Mutational analysis of a minibinder against a DUF488 family protein

The target was a DUF488 family protein from Bacillaceae, with the sequence: MQFLTIGVYGFTEVEFFEALVKNQVDLFIDIRQRRGVRGKKYSFVNSKYLQNKLKELGIQYIHKKELAPTNEIREAQKKADELNRVSKSQRMQLGTVFRDKYILTILDNFELEQLTEKLETQYENAVLFCVESTPKACHRGIIAEKLTQLGYSTRHIIK

The starting minibinder, 71 residues long, had the sequence: MREEFRAVIAELKERYGLPDEVARAMEDINDSERVAFLAIKAMLAAFPGDEELVALLRRRNRLKRRLRLAQ

Predicted starting complex, target first:
Amino acid sequence: MQFLTIGVYGFTEVEFFEALVKNQVDLFIDIRQRRGVRGKKYSFVNSKYLQNKLKELGIQYIHKKELAPTNEIREAQKKADELNRVSKSQRMQLGTVFRDKYILTILDNFELEQLTEKLETQYENAVLFCVESTPKACHRGIIAEKLTQLGYSTRHIIK
Amino acid sequence: MREEFRAVIAELKERYGLPDEVARAMEDINDSERVAFLAIKAMLAAFPGDEELVALLRRRNRLKRRLRLAQ
Repeated sequence: MQFLTIGVYGFTEVEFFEALVKNQVDLFIDIRQRRGVRGKKYSFVNSKYLQNKLKELGIQYIHKKELAPTNEIREAQKKADELNRVSKSQRMQLGTVFRDKYILTILDNFELEQLTEKLETQYENAVLFCVESTPKACHRGIIAEKLTQLGYSTRHIIK
Repeated sequence: MREEFRAVIAELKERYGLPDEVARAMEDINDSERVAFLAIKAMLAAFPGDEELVALLRRRNRLKRRLRLAQ
């Protein structure tokens, strides 16, 4: 089983869904706390529309809110972004405070290997989704590192 | 750990009728996993609700991952 990562910032709707099909994705794992974005530019990843498109493509959807960062963890990064004068869409890398808190309080307390062993008998190519342009700016990158440590093939879909 | 990996595949062959060609692909730790995945899906469909089969397949998958990490 291969794990992929994808963001949405910088993709058109066509490019985003073509990237999933091109990579033979059969499982879409939404790791966002909130399954929607503001405005129209990226509204194609709003949960209802996204799930309908994935269904049309034969891609199974699951939401793993348990893998989402807490509000406390997100607020620490939001404050760092404000001090650095970057938006969420412009952020290229998560801060060490976010990373350390996410690993210790979310990822280390999640039975990731138990989940992936179950998925491995059902799916061939799963994608981890959050909105950020790069995996270094998102918890999807941290999860992918853990999956590599567990011996899974991992790859980032980039534009 | 490699002996355990071979023993699990031998048990899949003996108990669940895994063809020799497929078993060789599943024993190759550097294989792309496409043949293994198709075989796993076929066996689970042929033996629905067989919890021992599920446990054997998960153990094979875990042992492969560990053997790849060790090389």

All structures and binding outcomes were computed predictions of the interface, untested by experiment.

Trial 1. The binder mutations Arg34Met, Arg58Ala and Leu69Gln gave weaker predicted binding than the starting design, which remained the reference. Arg34, in helix 3, had formed a salt bridge with target Glu124, while Arg58 and Leu69, in helix 4, had rested against target Lys118 and Gly151. The variant could not be placed reliably, and the cost of each mutation was not separable.

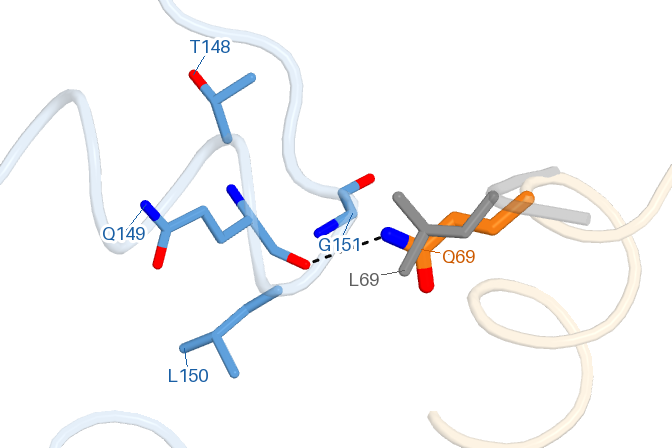
Leu69Gln beside target Leu150 and Gly151, with the old side chain in gray, the new one in orange and target residues in blue. Here and below, any dashes link polar atoms that lie close in one sampled model; the text counts only contacts that most of the models share.

Trial 2. Arg66Tyr, in helix 4, had a strongly negative predicted effect. Arg66 had made no persistent contact with the target, yet the variant lacked a well-defined binding mode. The contacts did not explain this result.

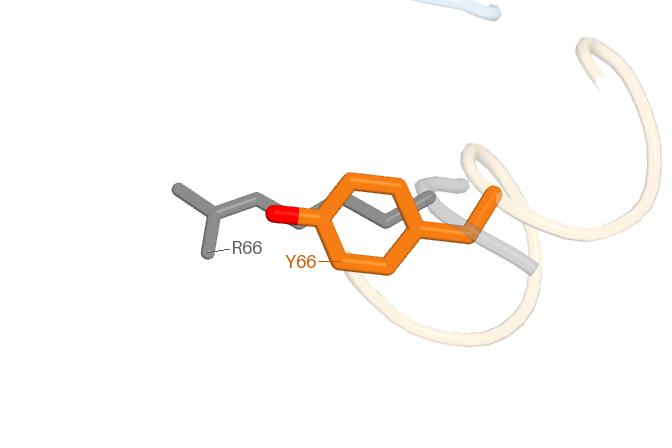
Arg66Tyr, with no target residue near enough to be drawn.

Trial 3. With Phe37Met, predicted binding was far weaker. The phenyl ring, projecting from helix 3, had lain across target Gln122, Tyr123 and Glu124, and no dependable complex emerged without it. Methionine is also hydrophobic, so the site probably needed the breadth and rigidity of a ring.

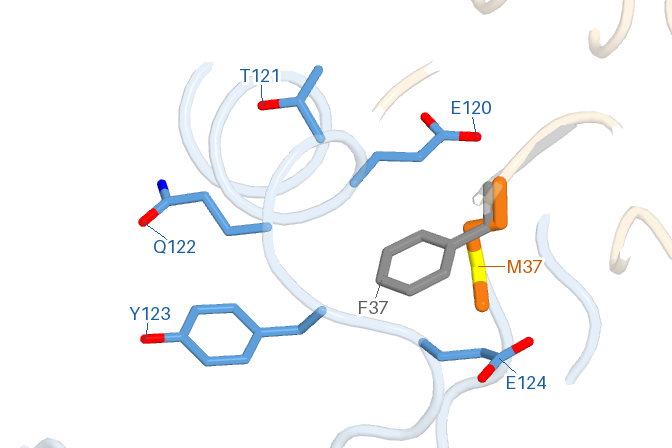
Phe37Met, superimposed on the reference pose, beside target Glu120 to Glu124.

Trial 4. Arg58Phe with Leu69Met was far inferior by the score. The first put an uncharged ring at the position facing target Lys118, and the second put a more flexible chain at the one facing target Gly151. Either might have disturbed the seating of helix 4, but the model was too uncertain to show how.

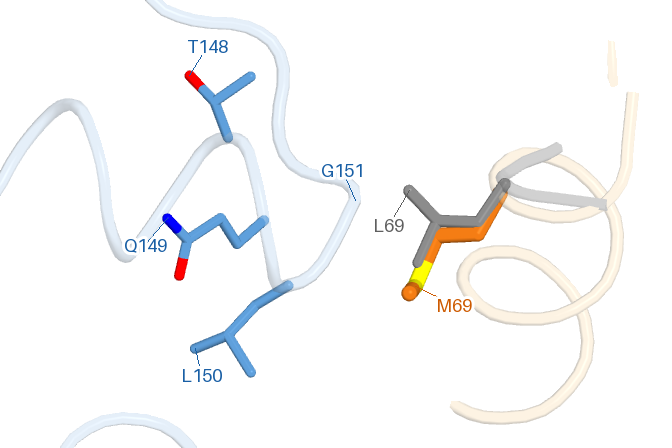
Leu69Met near target Thr148 to Gly151.

Trial 5. Together, Phe37Tyr, Asn61Ser and Arg65Ile made predicted binding much weaker, leaving no reliable placement. Arg65 had formed salt bridges with target Glu113 and Glu117 and hydrogen bonds with target Tyr152 and the Leu150 backbone, none of which an isoleucine side chain can supply. That loss was a plausible cause, although adding a hydroxyl to Phe37 or shortening Asn61, which had contacted target Glu120, could also have contributed.

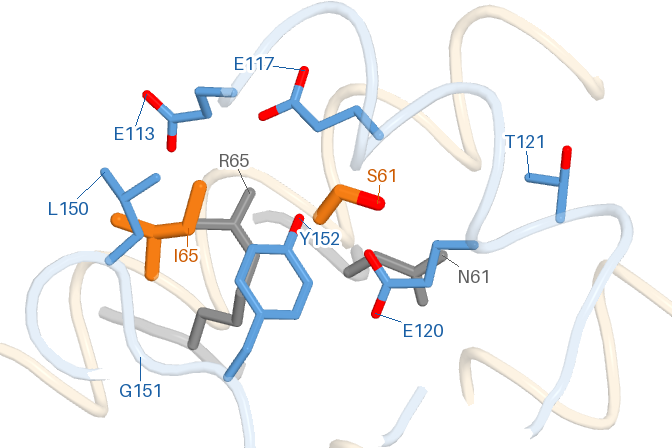
Arg65Ile and Asn61Ser, superimposed on the reference pose, with target Glu113, Glu117, Glu120, Leu150 and Tyr152.

Trial 6. Arg58Lys gave stronger predicted binding, and this variant became the reference. The arginine had packed against target Lys118, whereas the lysine met both that residue and target Glu117. Its slimmer end may have fitted better while keeping a positive charge near the glutamate.

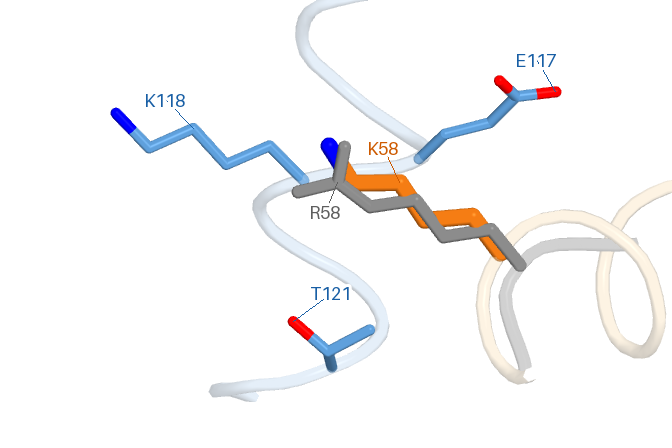
Arg58Lys with target Glu117, Lys118 and Thr121.

Trial 7. The predicted effect of Arg34Asn was strongly negative. Arg34 had lain against target Glu124 and paired with its carboxylate, and without it the binder's position became uncertain. Asparagine, being short and neutral, presumably could not replace that anchor for helix 3.

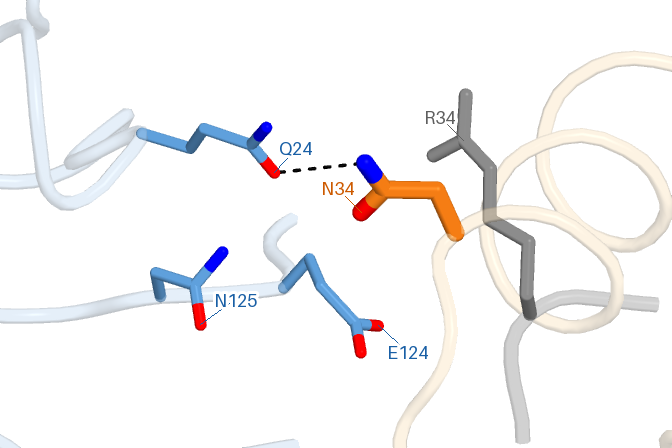
Arg34Asn with target Gln24, Glu124 and Asn125.

Trial 8. A variant carrying Lys41Pro, Lys58Glu and Leu69Phe was far inferior by the score and had no trustworthy bound structure. Lys41 had only grazed target Thr121 and Gln122, but proline could have distorted helix 3. Glutamate at binder position 58 risked repulsion from target Glu117, and phenylalanine added bulk at the position facing target Gly151. The trial did not distinguish these explanations.

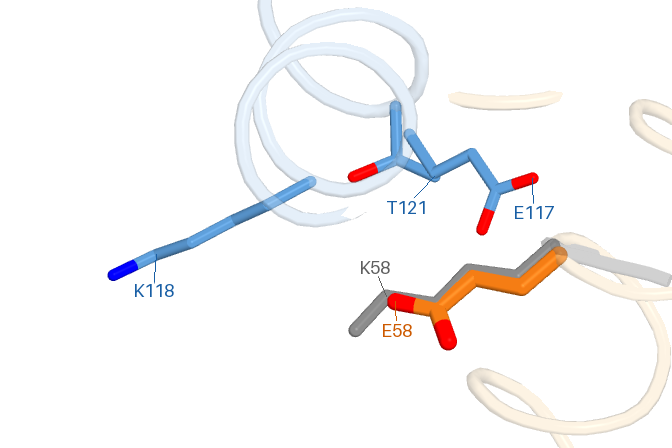
Lys58Glu, superimposed on the reference pose, with target Glu117, Lys118 and Thr121.

Trial 9. Leu69Ala left predicted binding essentially unchanged and was not retained. Leucine had rested on target Gly151, while alanine only brushed target Gln149 to Gly151. Binder Arg65 lost its hydrogen bond to the target Leu150 backbone, but binder Asn61 and Arg68 gained hydrogen bonds to target Glu120 and the Gly151 backbone, respectively, which may have compensated.

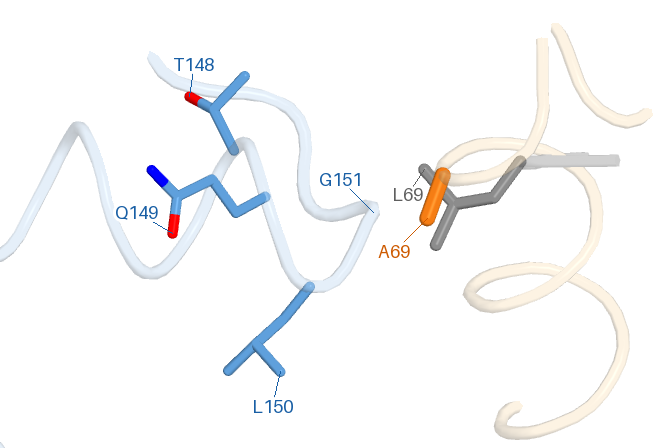
Leu69Ala near target Thr148 to Gly151.

Trial 10. Predicted binding was much weaker after Arg62Asn. Arg62, in helix 4, had packed against target Glu117 and formed a salt bridge with it, whereas the variant could not be confidently positioned. As at binder position 34, a short amide appeared to be a poor substitute for a long, charged side chain.

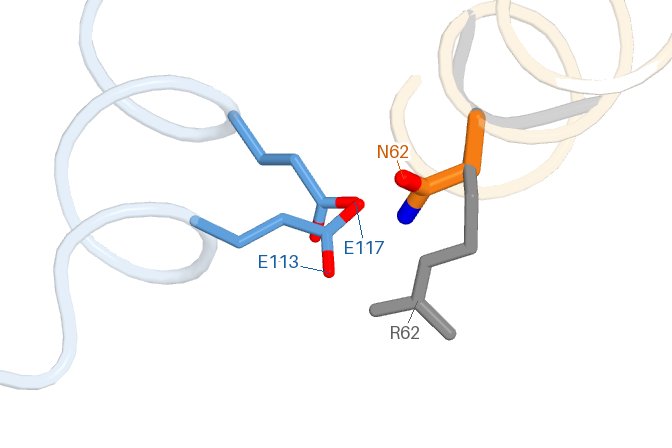
Arg62Asn, superimposed on the reference pose, with target Glu113 and Glu117.

Trial 11. Arg34Pro, Arg60Tyr and Arg66Ile had a large negative predicted effect, and the binding mode was unresolved. Arg60 had no lasting target contact, but in the current reference Arg34 and Arg66 formed salt bridges with target Glu124 and Glu113. Losing these pairs probably mattered, as might the introduction of proline into a helix.

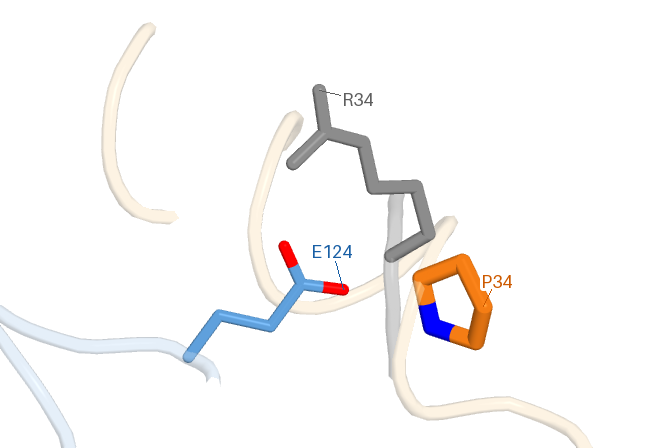
Arg34Pro with target Glu124.

Trial 12. The combination of Phe37Met, Arg62Tyr and Leu69Met was far inferior by the score and yielded no dependable complex. It removed the ring covering target Gln122 to Glu124, a change already costly alone, and the charge paired with target Glu117. Little could therefore be inferred about methionine at binder position 69.

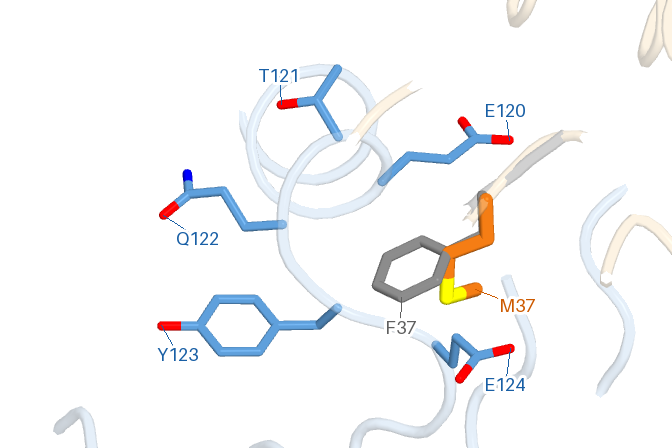
Phe37Met, overlaid on the reference pose, near target Gln122, Tyr123 and Glu124.

Trial 13. Leu44Gln with Arg66Tyr had a positive predicted effect, and both entered the reference. Leu44, in helix 3, had scarcely reached target Thr121, whereas glutamine hydrogen-bonded to its backbone. Tyr66 replaced the salt bridge to target Glu113 with a hydrogen bond. Binder Lys41 also gained a hydrogen bond to the target Gln122 backbone, and binder Arg65 gained packing against target Glu113 and Leu150 while losing a salt bridge to target Glu120. Since Arg66Tyr had been harmful in the starting design, its effect may have depended on Lys58 or Gln44, and neither new mutation could be credited alone.

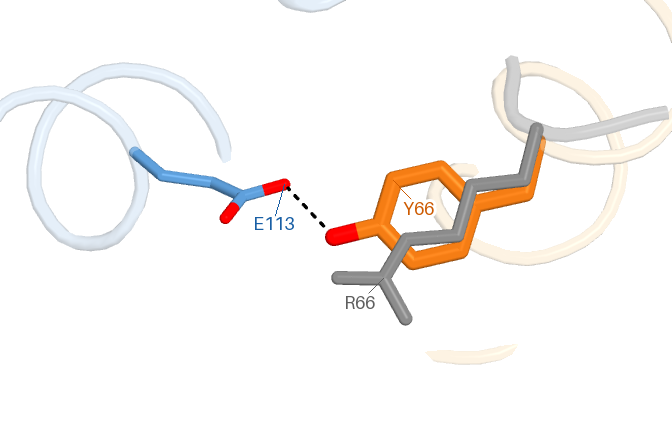
Arg66Tyr with target Glu113.

Trial 14. Gln44Arg and Lys58Asn produced much weaker predicted binding. Arg44 still hydrogen-bonded to target Thr121, though no longer to its backbone, and Asn58 gave up the packing against target Glu117 and Lys118. Binder Lys41 also lost its hydrogen bond to target Gln122, and binder Arg62 and Arg65 lost some packing, suggesting that both helices sat less snugly.

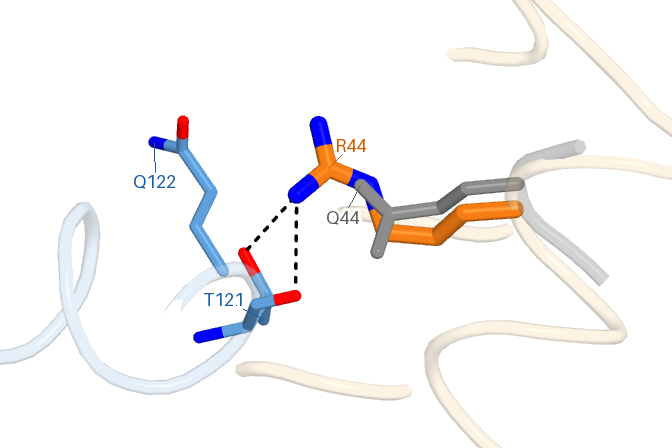
Gln44Arg with target Thr121 and Gln122.

Trial 15. For Gln44Leu with Arg62Gln, the predicted effect was strongly negative. The leucine side chain could not hydrogen-bond to the target Thr121 backbone, nor could neutral glutamine form a salt bridge with target Glu117. Either loss might explain why the variant found no reliable placement.

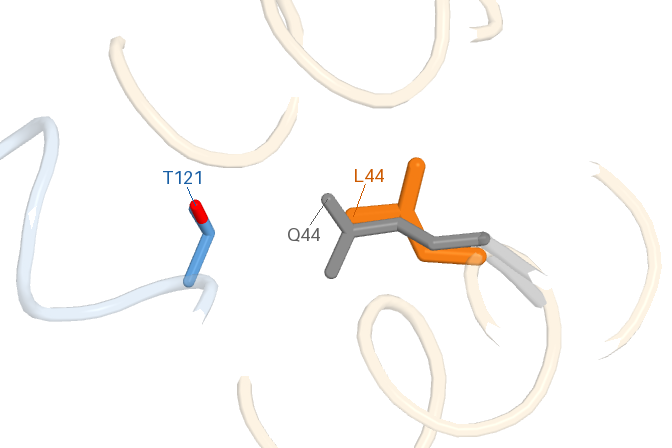
Gln44Leu, superimposed on the reference pose, with target Thr121.

Trial 16. The Glu21Asp, Glu33Arg and Ala36Ser variant was roughly equal to the reference by the score and was set aside. None of the original residues, in helices 2 and 3, had steadily engaged the target. Of their replacements, only Arg33 did so, lying against target Met1 without evident net benefit.

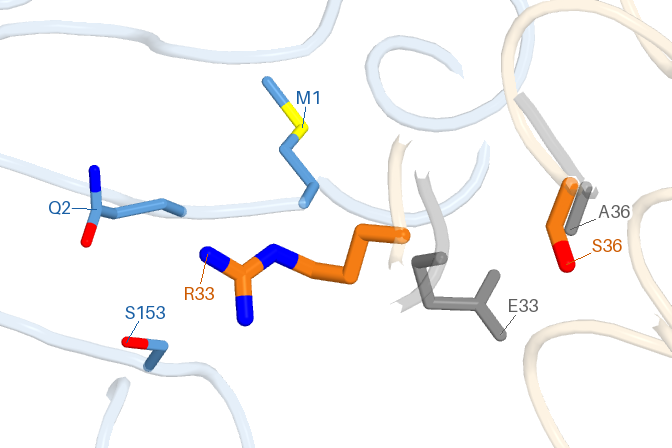
Glu33Arg and Ala36Ser with target Met1, Gln2 and Ser153.

Trial 17. Asp31Gly, Glu33Arg and Phe47His gave a design that was superior by the score and became the reference. Binder loop positions 31 and 47 made no stable target contact before or after, and Arg33 only skimmed target Met1, Gln2 and Ser153. The contacts did not account for the gain, although removing negative charges may have suited this glutamate-rich site.

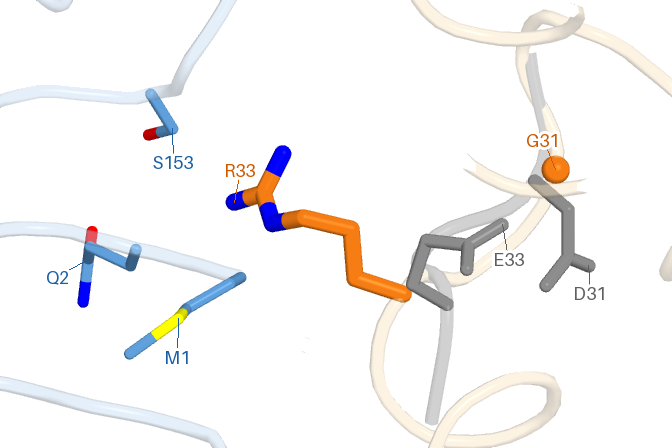
Glu33Arg and Asp31Gly with target Met1, Gln2 and Ser153.

Trial 18. With Gln44Met and Arg65Glu, predicted binding was far weaker, and the binder adopted a different pose. Met44 contacted target Lys101 and Leu104 instead of Thr121, and Glu65 paired with target Lys146. Charge reversal opposite target Glu113 and Glu117 probably disfavored the original arrangement, though the hydrogen bond from Gln44 was lost at the same time.

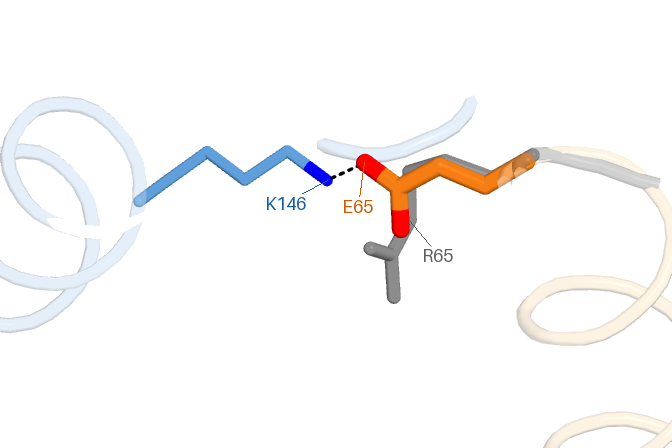
Arg65Glu with target Lys146, the earlier binder superimposed on the new pose.

The best design was that of trial 17, which carried Asp31Gly, Glu33Arg, Leu44Gln, Phe47His, Arg58Lys and Arg66Tyr. Its interface was confidently modelled, and its predicted binding was far stronger than that of the starting design.

Its sequence was: MREEFRAVIAELKERYGLPDEVARAMEDINGSRRVAFLAIKAMQAAHPGDEELVALLKRRNRLKRYLRLAQ

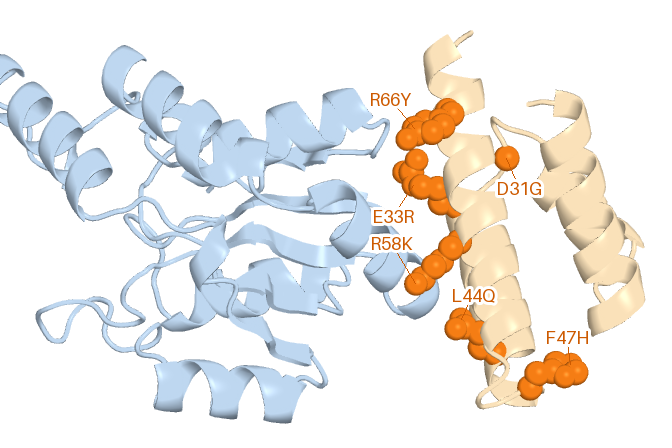
The final complex, with the target in pale blue, the binder in pale orange and side chains differing from the start as orange spheres.

Overall, the predictions favored a binder that met the target's glutamates with long, positively charged side chains from helices 3 and 4. Binder Arg34 paired with target Glu124, Arg62 with target Glu117, and Arg65 with target Glu113 and Glu117 while also hydrogen-bonding to target Tyr152 and the Leu150 backbone. Single mutations supported the arginines at binder positions 34 and 62, phenylalanine over methionine at 37, and lysine over arginine at 58. The evidence for Arg65 came from its contacts and from combined mutations.

The predictions also favored a design in which binder Lys41 and Gln44 hydrogen-bonded to the target backbone at Gln122 and Thr121, with further packing from binder Ile40 and Asn61. Binder Tyr66 was accommodated only alongside other changes, while Leu69 could be shortened to alanine at little cost. The changes to avoid, by these predictions, were neutralizing or reversing the charges at binder positions 34, 58, 62 and 65, removing the ring at 37 and, less certainly, placing proline in helix 3.